Researcher: The target is a bacterial acetyltransferase: MILQGVDSKVAPSFPLKNRVARVLWGIAYVLFFLPTPRPFHAWRRGILRVFGARIGAGAHIYPRVRIWAPWNLSIGDLAGVANGVTLYSMEMIVLGERCVISQGAHLCTGSHDFNDPLFQLTAQPISIGRDAWICAEAFVCPGVQIEEGVVVGARSVVTRSLRESWTVYAGMPAKKISTRSGSGEKQ

The starting minibinder is: QSFLEALFEFLEENDSVEAFAKWLEEKFEAIIESDDPGSPKGIAEARLISLLYRGVVLGEPLFFGYHN

Modelled complex:
């Protein structure tokens, strides 16, 4: 957990156990995750599970994905996370079934309280709904909830939760620009 | 007792970076004084101790993430 009342500019904001765990994860990442061939998804899922991630069946997590803390990940069945994605999981990141996080996207749970004289480090969870598509190089801010089937356009910045399912949002800040047909819509 | 088992036991009882630094220094000295400090096990443990000391005690940004 983030330490409260610590000046984040001059002292660590995480307890000793967290800091040790992240060094151990970094070692495992460099030795056993990053150098693996692309199709070795089952191996990468296993390594993440050893470090406390919840990873669904058939999820594809590519080798060049950066993960701050696997113990703060829940990734649903058949989700895809492309190379160059950053999962900045100081707090929980939840990825729904079949969602796609495209290359270079950044899901950032951490921030600072700029009104706090200690520049207090903060973190808020992120959730991405089932069947959502976060397009290439999009940035998702702390605490954002993105509903089922949403599309976030390439290089968008999502500053607030996106609450209309099956809707396309884009821009900085991301705003609704169109709708998307849902799977099984004619049913 | 493996190094990792000892590490997890230390962390159950301690939250001080200063105490951790001393513990790491003691573990490193124990390797130097062991029967075979140049063994694969001794080398691997010394390297792990070095990474823990640099990343946790000295705060070096060894890996991904801007906060340690």
């Amino acid at each position: 957990m983030i330490l409260q009342g610590v000046d984040s500019k001059v002292a660590p904001s995480f307890p000793l156990k967290n800091r040790v765990a992240r060094v151990l994860w970094g070692i495992a990442y460099v030795l056993f995750f990053l150098p693996t061939p692309r199709p070795f998804h089952a191996w990468r899922r296993g390594i993440l599970r050893v470090f406390g991630a919840r990873i669904g069946a058939g999820a594809h997590i590519y080798p060049r994905v950066r993960i701050w803390a696997p113990w703060n990940l829940s990734i649903g069945d058949l989700a895809g996370v492309a190379n160059g994605v950053t999962l900045y999981s100081m707090e929980m990141i939840v990825l729904g079934e079949r969602c796609v996080i495209s290359q270079g996207a950044h899901l950032c749970t951490g921030s600072h309280d700029f009104n706090d004289p200690l520049f207090q480090l903060t973190a808020q969870p992120i959730s991405i709904g089932r069947d959502a598509w976060i397009c290439a190089e999009a940035f998702v801010c702390p605490g954002v909830q993105i509903e089922e089937g949403v599309v976030v356009g390439a290089r968008s910045v999502v500053t607030r939760s996106l609450r209309e399912s099956w809707t396309v949002y884009a821009g900085m800040p991301a705003k609704k620009i169109s709708t998307r047909s849902g799977s099984g819509e004619k049913q | 007792q493996s190094f990792l088992e000892a590490l997890f036991e230390f962390l159950e009882e301690n939250d001080s970076v200063e105490a951790f630094a001393k513990w790491l220094e003691e573990k490193f000295e124990a390797i130097i004084e062991s029967d075979d400090p140049g063994s694969p096990k001794g080398i691997a443990e010394a390297r792990l101790i070095s990474l823990l000391y640099r990343g946790v005690v000295l705060g070096e940004p060894l890996f991904f993430g801007y906060h340690n």

Modeller: All structures and binding effects here, however plausible, are computed rather than measured.

Researcher: Binder L4, in helix 1, has no steady target contact. Is predicted binding lower or higher after L4->M?

Modeller: Higher, so this mutant becomes the reference, the design that further edits build on. M4 rests against target L24, and binder H67 gains a hydrogen bond to target Y88. Methionine's longer, flexible chain probably reaches hydrophobic surface that leucine misses.

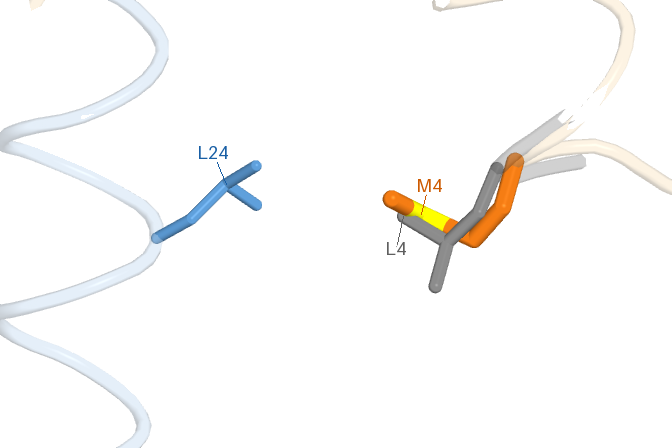
L4->M beside target L24, with the old side chain gray, the new one orange and target residues blue. In every panel, a dashed line is a polar contact in that particular model; the discussion ignores those that don't recur across predictions.

Researcher: Binder F20, in helix 2, contacts target L16 and V20, while loop residue F64 contacts target Y29 and R66. How does F20->V + F64->E fare against the reference?

Modeller: Far worse in the predictions, with no reliable placement on the target. Losing aromatic packing at two sites could explain it, though neither edit is isolated.

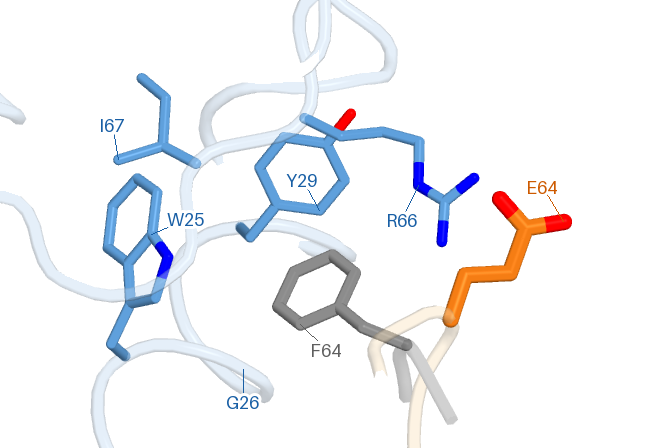
F64->E with target W25, G26, Y29, R66 and I67.

Researcher: Binder E12, in helix 1, grazes target K17, and L48, in helix 3, grazes target L24 and I27. Would E12->D + L48->E leave binding unaffected?

Modeller: No, predicted binding drops sharply. D12 still grazes target K17, while E48 has no steady contact. A charge near hydrophobic surface may be costly, despite new backbone hydrogen bonds from binder G65 to target R22 and W68, but D12 could also contribute.

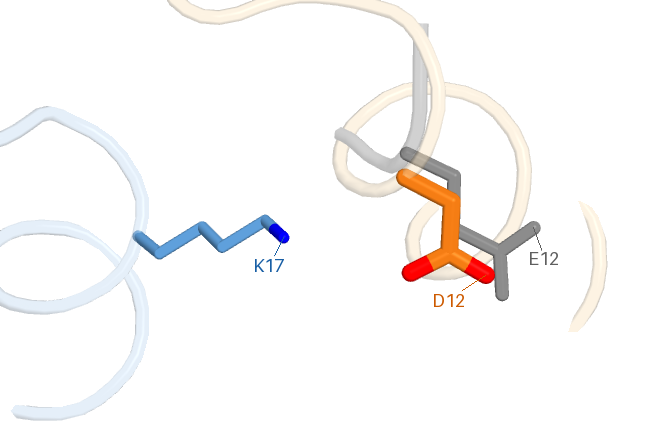
E12->D beside target K17.

Researcher: Binder F10, in helix 1, lightly touches target L16. Does F10->L lower or raise predicted binding?

Modeller: It lowers it. L10 loses that touch. So faint a contact explains little, though the ring might also support the binder's fold.

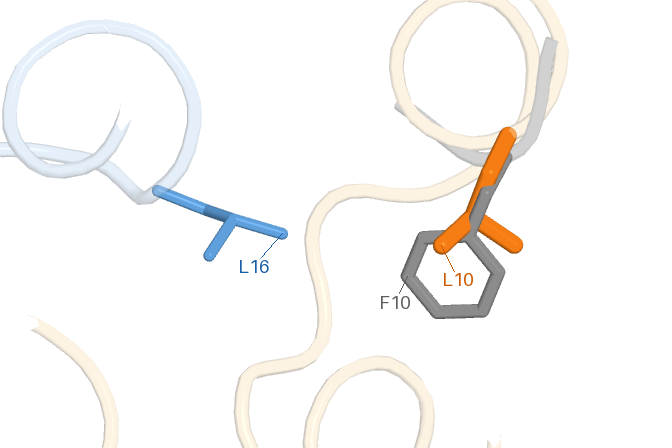
F10->L beside target L16.

Researcher: Binder L52, in helix 3, sits against target V23, and loop residue F63 against target G26, I27 and V30. How does L52->V + F63->Y compare?

Modeller: It is predicted to fare worse. V52 only skims target V23 and L24. Y63 lies against target W25, G26 and Y29 and hydrogen-bonds to the backbone of target I67. Looser packing by the shorter valine may outweigh that bond, or the ring's shift may itself hurt.

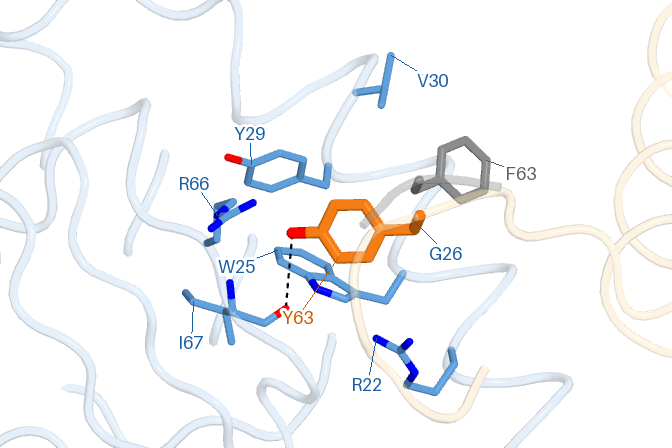
F63->Y with target residues including W25, G26, Y29 and I67.

Researcher: Besides F63 on that target helix, the binder's loop has Y66, which brushes target R22, R66 and W68. Is binding unaffected by F63->L + Y66->F?

Modeller: Yes, essentially, in the predictions, and the reference stays. L63 just reaches target V30, and F66 target R22. Apparently neither the ring at 63 nor the hydroxyl at 66 is essential.

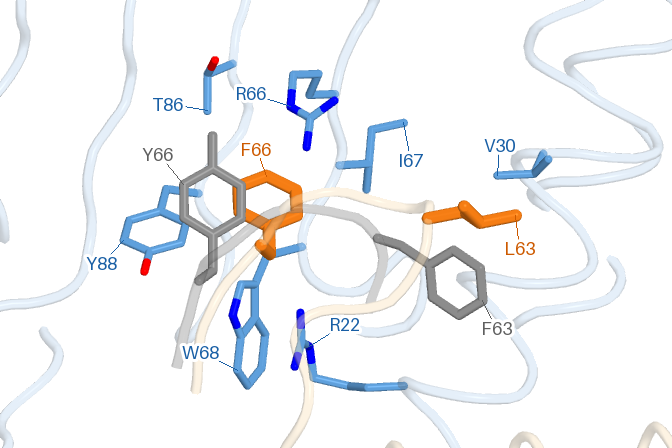
F63->L + Y66->F with target residues including R22, V30, R66 and W68.

Researcher: Binder L51, in helix 3, leans on target I27, and E12 grazes target K17. Is predicted binding lower or higher after E12->D + L51->A?

Modeller: Much lower. D12 forms a salt bridge with target K17, but A51 scarcely reaches target V23 and I27, and binder M4 loses target L24. Lost hydrophobic packing is a plausible cause, although E12->D now appears in two poor mutants and remains suspect.

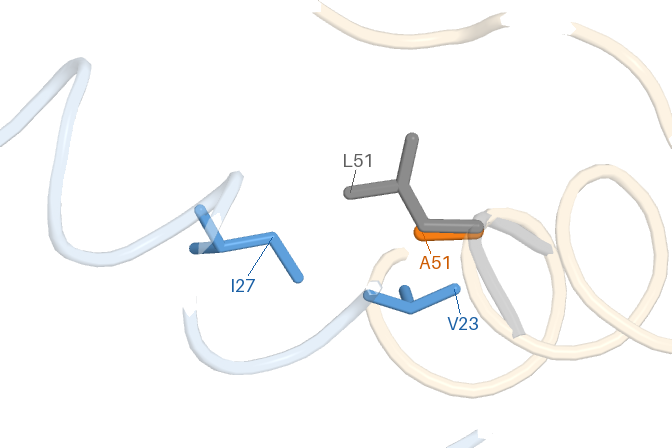
L51->A with target V23 and I27.

Researcher: Binder G65, in the loop, makes no lasting contact. How does G65->S fare?

Modeller: About equally in the predictions, so it is not kept. S65 brushes target R66, and binder H67 loses its bond to target Y88. There seems to be room for a small side chain, without benefit.

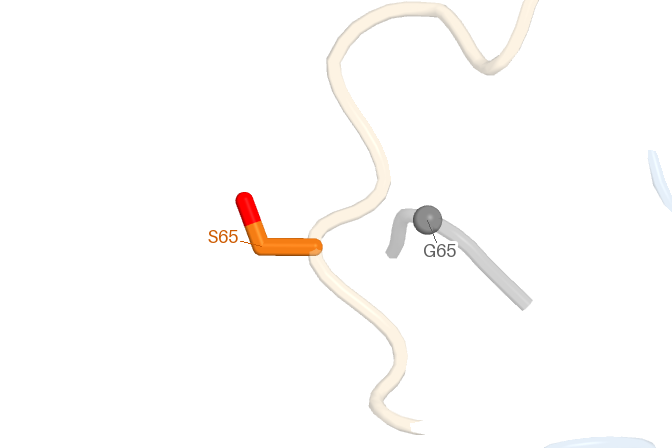
G65->S, with the old binder laid onto the new pose and no target residue close enough to draw.

Researcher: Binder L48 skims target L24 and I27, and L51 rests on that same I27. Would L48->V + L51->V leave binding unchanged?

Modeller: Yes, predicted binding is essentially unchanged, and the reference stands. V48 loses its contacts, but V51 holds target I27, while binder F63 and H67 gain packing against target V23 and F14, respectively. Smaller branched hydrophobic residues appear sufficient here.

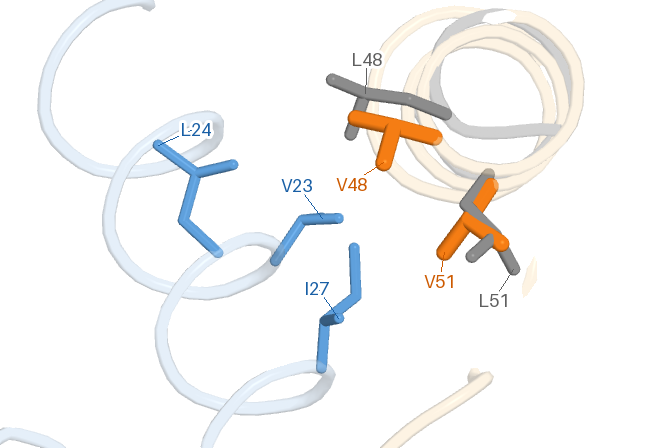
L48->V + L51->V with target V23, L24 and I27.

Researcher: In the binder's loops, N14 lightly touches target L16, and N68 brushes target P12, S13, F14, R19 and R22. Is predicted binding lower or higher with N14->L + N68->W?

Modeller: Far lower. L14 still only grazes target L16, and the new tryptophan settles against target R19. The contacts do not explain the drop.

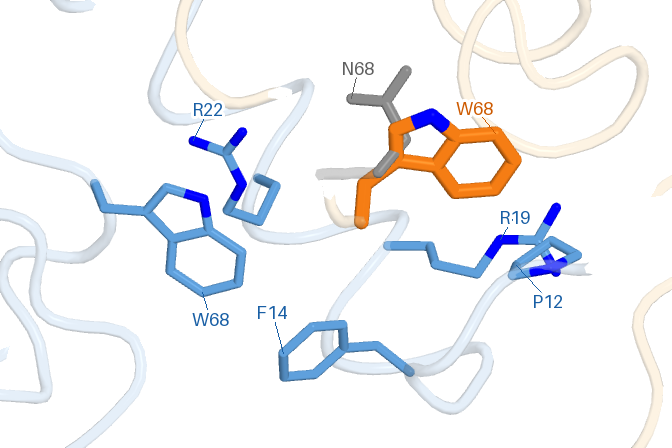
Binder N68->W with target P12, F14, R19, R22 and W68.

Researcher: Binder Y66 only brushes target R22, R66 and W68, and N68 has those same faint contacts. How does Y66->W + N68->H fare against the reference?

Modeller: Far better in the predictions, and it becomes the reference. W66 nestles against target R66, I67, W68, T86 and Y88. H68 contacts target M90 and L121 and makes backbone hydrogen bonds to target R22 and W68. Binder L62 gains target V23 and F64 gains target W25, though H67 loses its bond to target Y88. The broad indole and compact histidine probably seat the loop more snugly, but the credit belongs to the pair.

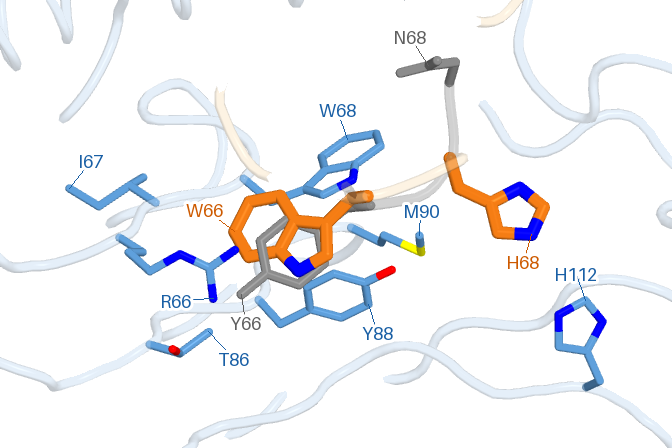
Y66->W + N68->H with target R66, I67, W68, T86, Y88, M90 and H112.

Researcher: Binder L11, in helix 1, contacts target L16, K17 and V20, and V57, in helix 3, grazes target R19. Is it true that L11->W + V57->Y leaves binding unaffected?

Modeller: No, predicted binding falls steeply. W11 contacts target K17, V20 and A21, with a backbone hydrogen bond to that lysine, and Y57 still grazes target R19. Binder L7 loses target V20, and F64 loses packing against target W25 and R66. The added bulk may displace the binder.

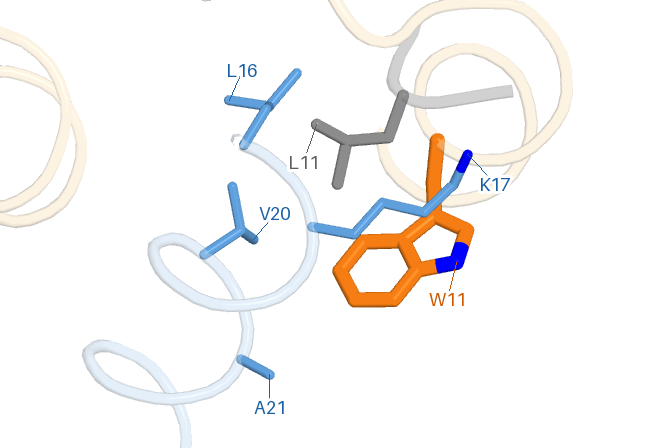
L11->W with target L16, K17, V20 and A21.

Researcher: Binder L7, in helix 1, rests on target V20. Is predicted binding lower or higher after L7->K?

Modeller: Much lower, and no dependable bound arrangement emerges. Lysine probably puts a charge where the target offers only hydrophobic surface.

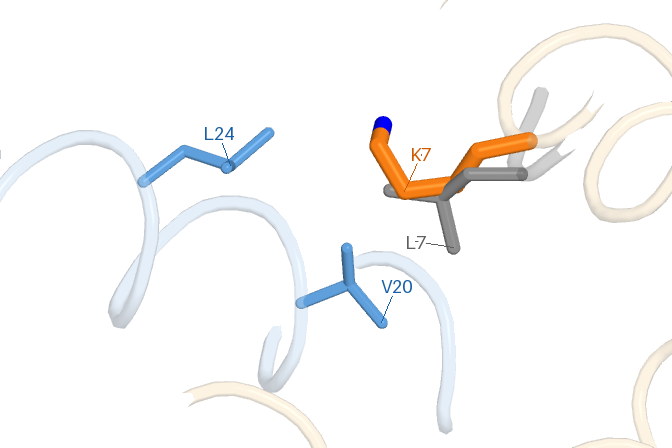
L7->K with target V20 and L24.

Researcher: Binder V56, in helix 3, contacts target R19 and V20, with a backbone hydrogen bond to that arginine, which V57 grazes. How does V56->Y + V57->L fare?

Modeller: Far worse in the predictions, with the pose left uncertain. Tyrosine may be too large for a close-fitting site, though V57->L could share the blame.

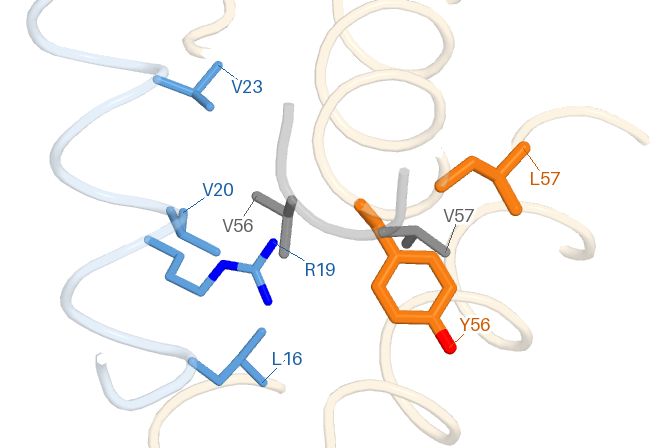
V56->Y + V57->L laid onto the earlier design's pose, with target L16, R19, V20 and V23.

Researcher: Binder F64 now lies against target W25, Y29 and R66, with a backbone hydrogen bond to the last. Would F64->W leave binding unaffected?

Modeller: No, predicted binding drops. W64 moves onto target R66, I67, W68, T86 and Y88, its backbone bonding to target R22. Binder W66 loses target R66 and I67, suggesting that the two tryptophans compete for one patch.

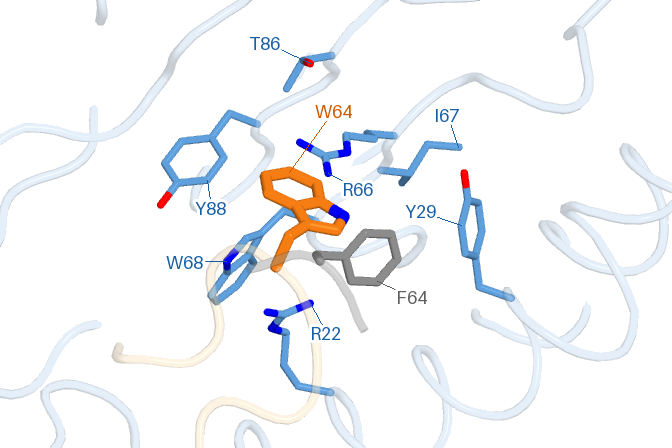
F64->W with target R22, Y29, R66, I67, W68, T86 and Y88.

Researcher: Binder V57 has only that glancing contact with target R19. Does V57->E lower or raise predicted binding?

Modeller: It lowers it greatly, leaving no trustworthy pose. A nearby arginine does not guarantee a useful salt bridge. Valine may instead support the binder's own packing.

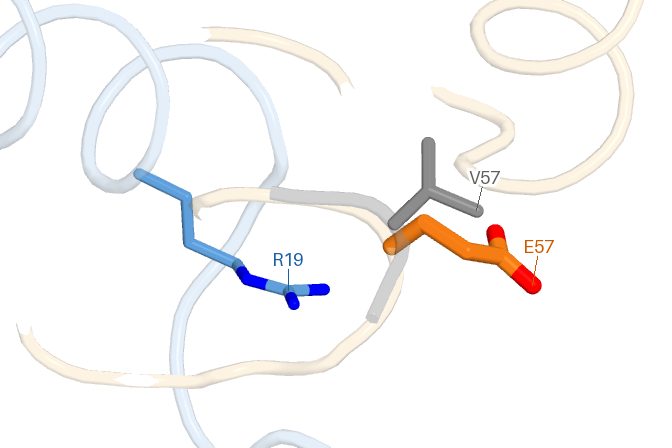
V57->E beside target R19.

Researcher: Returning to binder L7, which rests on target V20, how does L7->A compare with the reference?

Modeller: It is predicted to fare far worse. A7 has no steady contact, and binder F64 loses packing against target W25 and R66. New contacts, including binder F8 with target L24, do not compensate. Since lysine also does badly, position 7 seems to need both bulk and hydrophobicity.

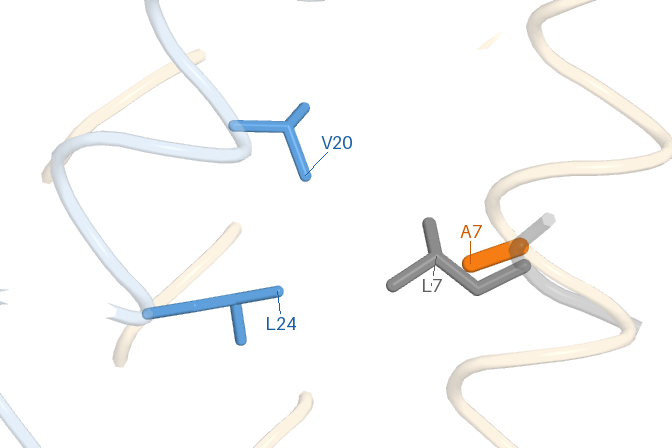
L7->A with target V20 and L24.

Researcher: Binder F64 contacts target W25, Y29 and R66, while H68 contacts target M90 and L121 and bonds to target R22 and W68. Is binding unaffected by F64->D + H68->I?

Modeller: No, it is expected to drop. D64 keeps the backbone hydrogen bond to target R66 but loses the ring's packing. I68 shifts to target R19, R22 and V23, without the histidine's backbone bonds. Either loss could be responsible.

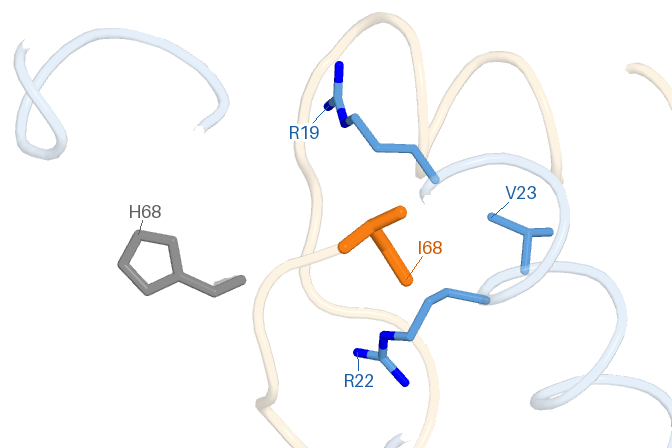
H68->I with target R19, R22 and V23, the old binder laid onto the new pose.

Researcher: Which design is best overall?

Modeller: The one carrying L4->M + Y66->W + N68->H, predicted to bind far better than the start, with a confidently modelled interface: QSFMEALFEFLEENDSVEAFAKWLEEKFEAIIESDDPGSPKGIAEARLISLLYRGVVLGEPLFFGWHH

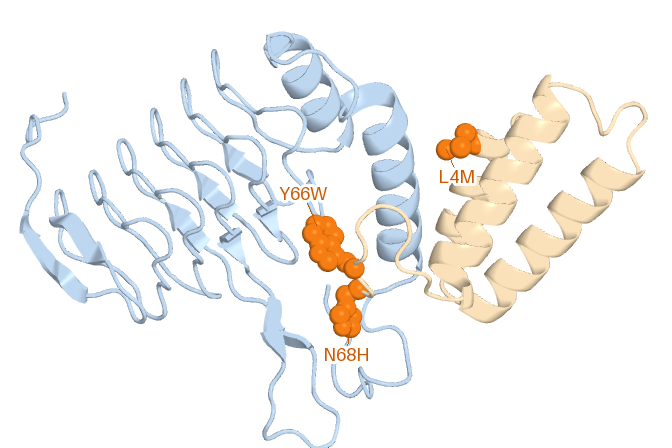
The final complex, with the target pale blue, the binder pale orange and side chains that differ from the start as orange spheres.

Researcher: What does this target want from a binder?

Modeller: The predictions favor hydrophobic cover along the target helix from L16 to I27, supplied by binder M4, L7, L11, F20, L51, L52 and V56. Single edits support methionine at 4, leucine at 7, phenylalanine at 10 and valine at 57, while 48 and 51 together tolerate valine.

They also favor an aromatic binder loop: F64 against target W25 and Y29, W66 against target W68 and Y88, and H68 against target M90 and L121, anchored by backbone hydrogen bonds.

They argue against lysine or alanine at binder position 7, glutamate at 57 and a competing tryptophan at 64. Paired edits add less certain warnings against acids at 48 or 64, extra bulk at 11 or 56, tryptophan or isoleucine at 68, alanine at 51, and shorter side chains at 12, 20 or 52.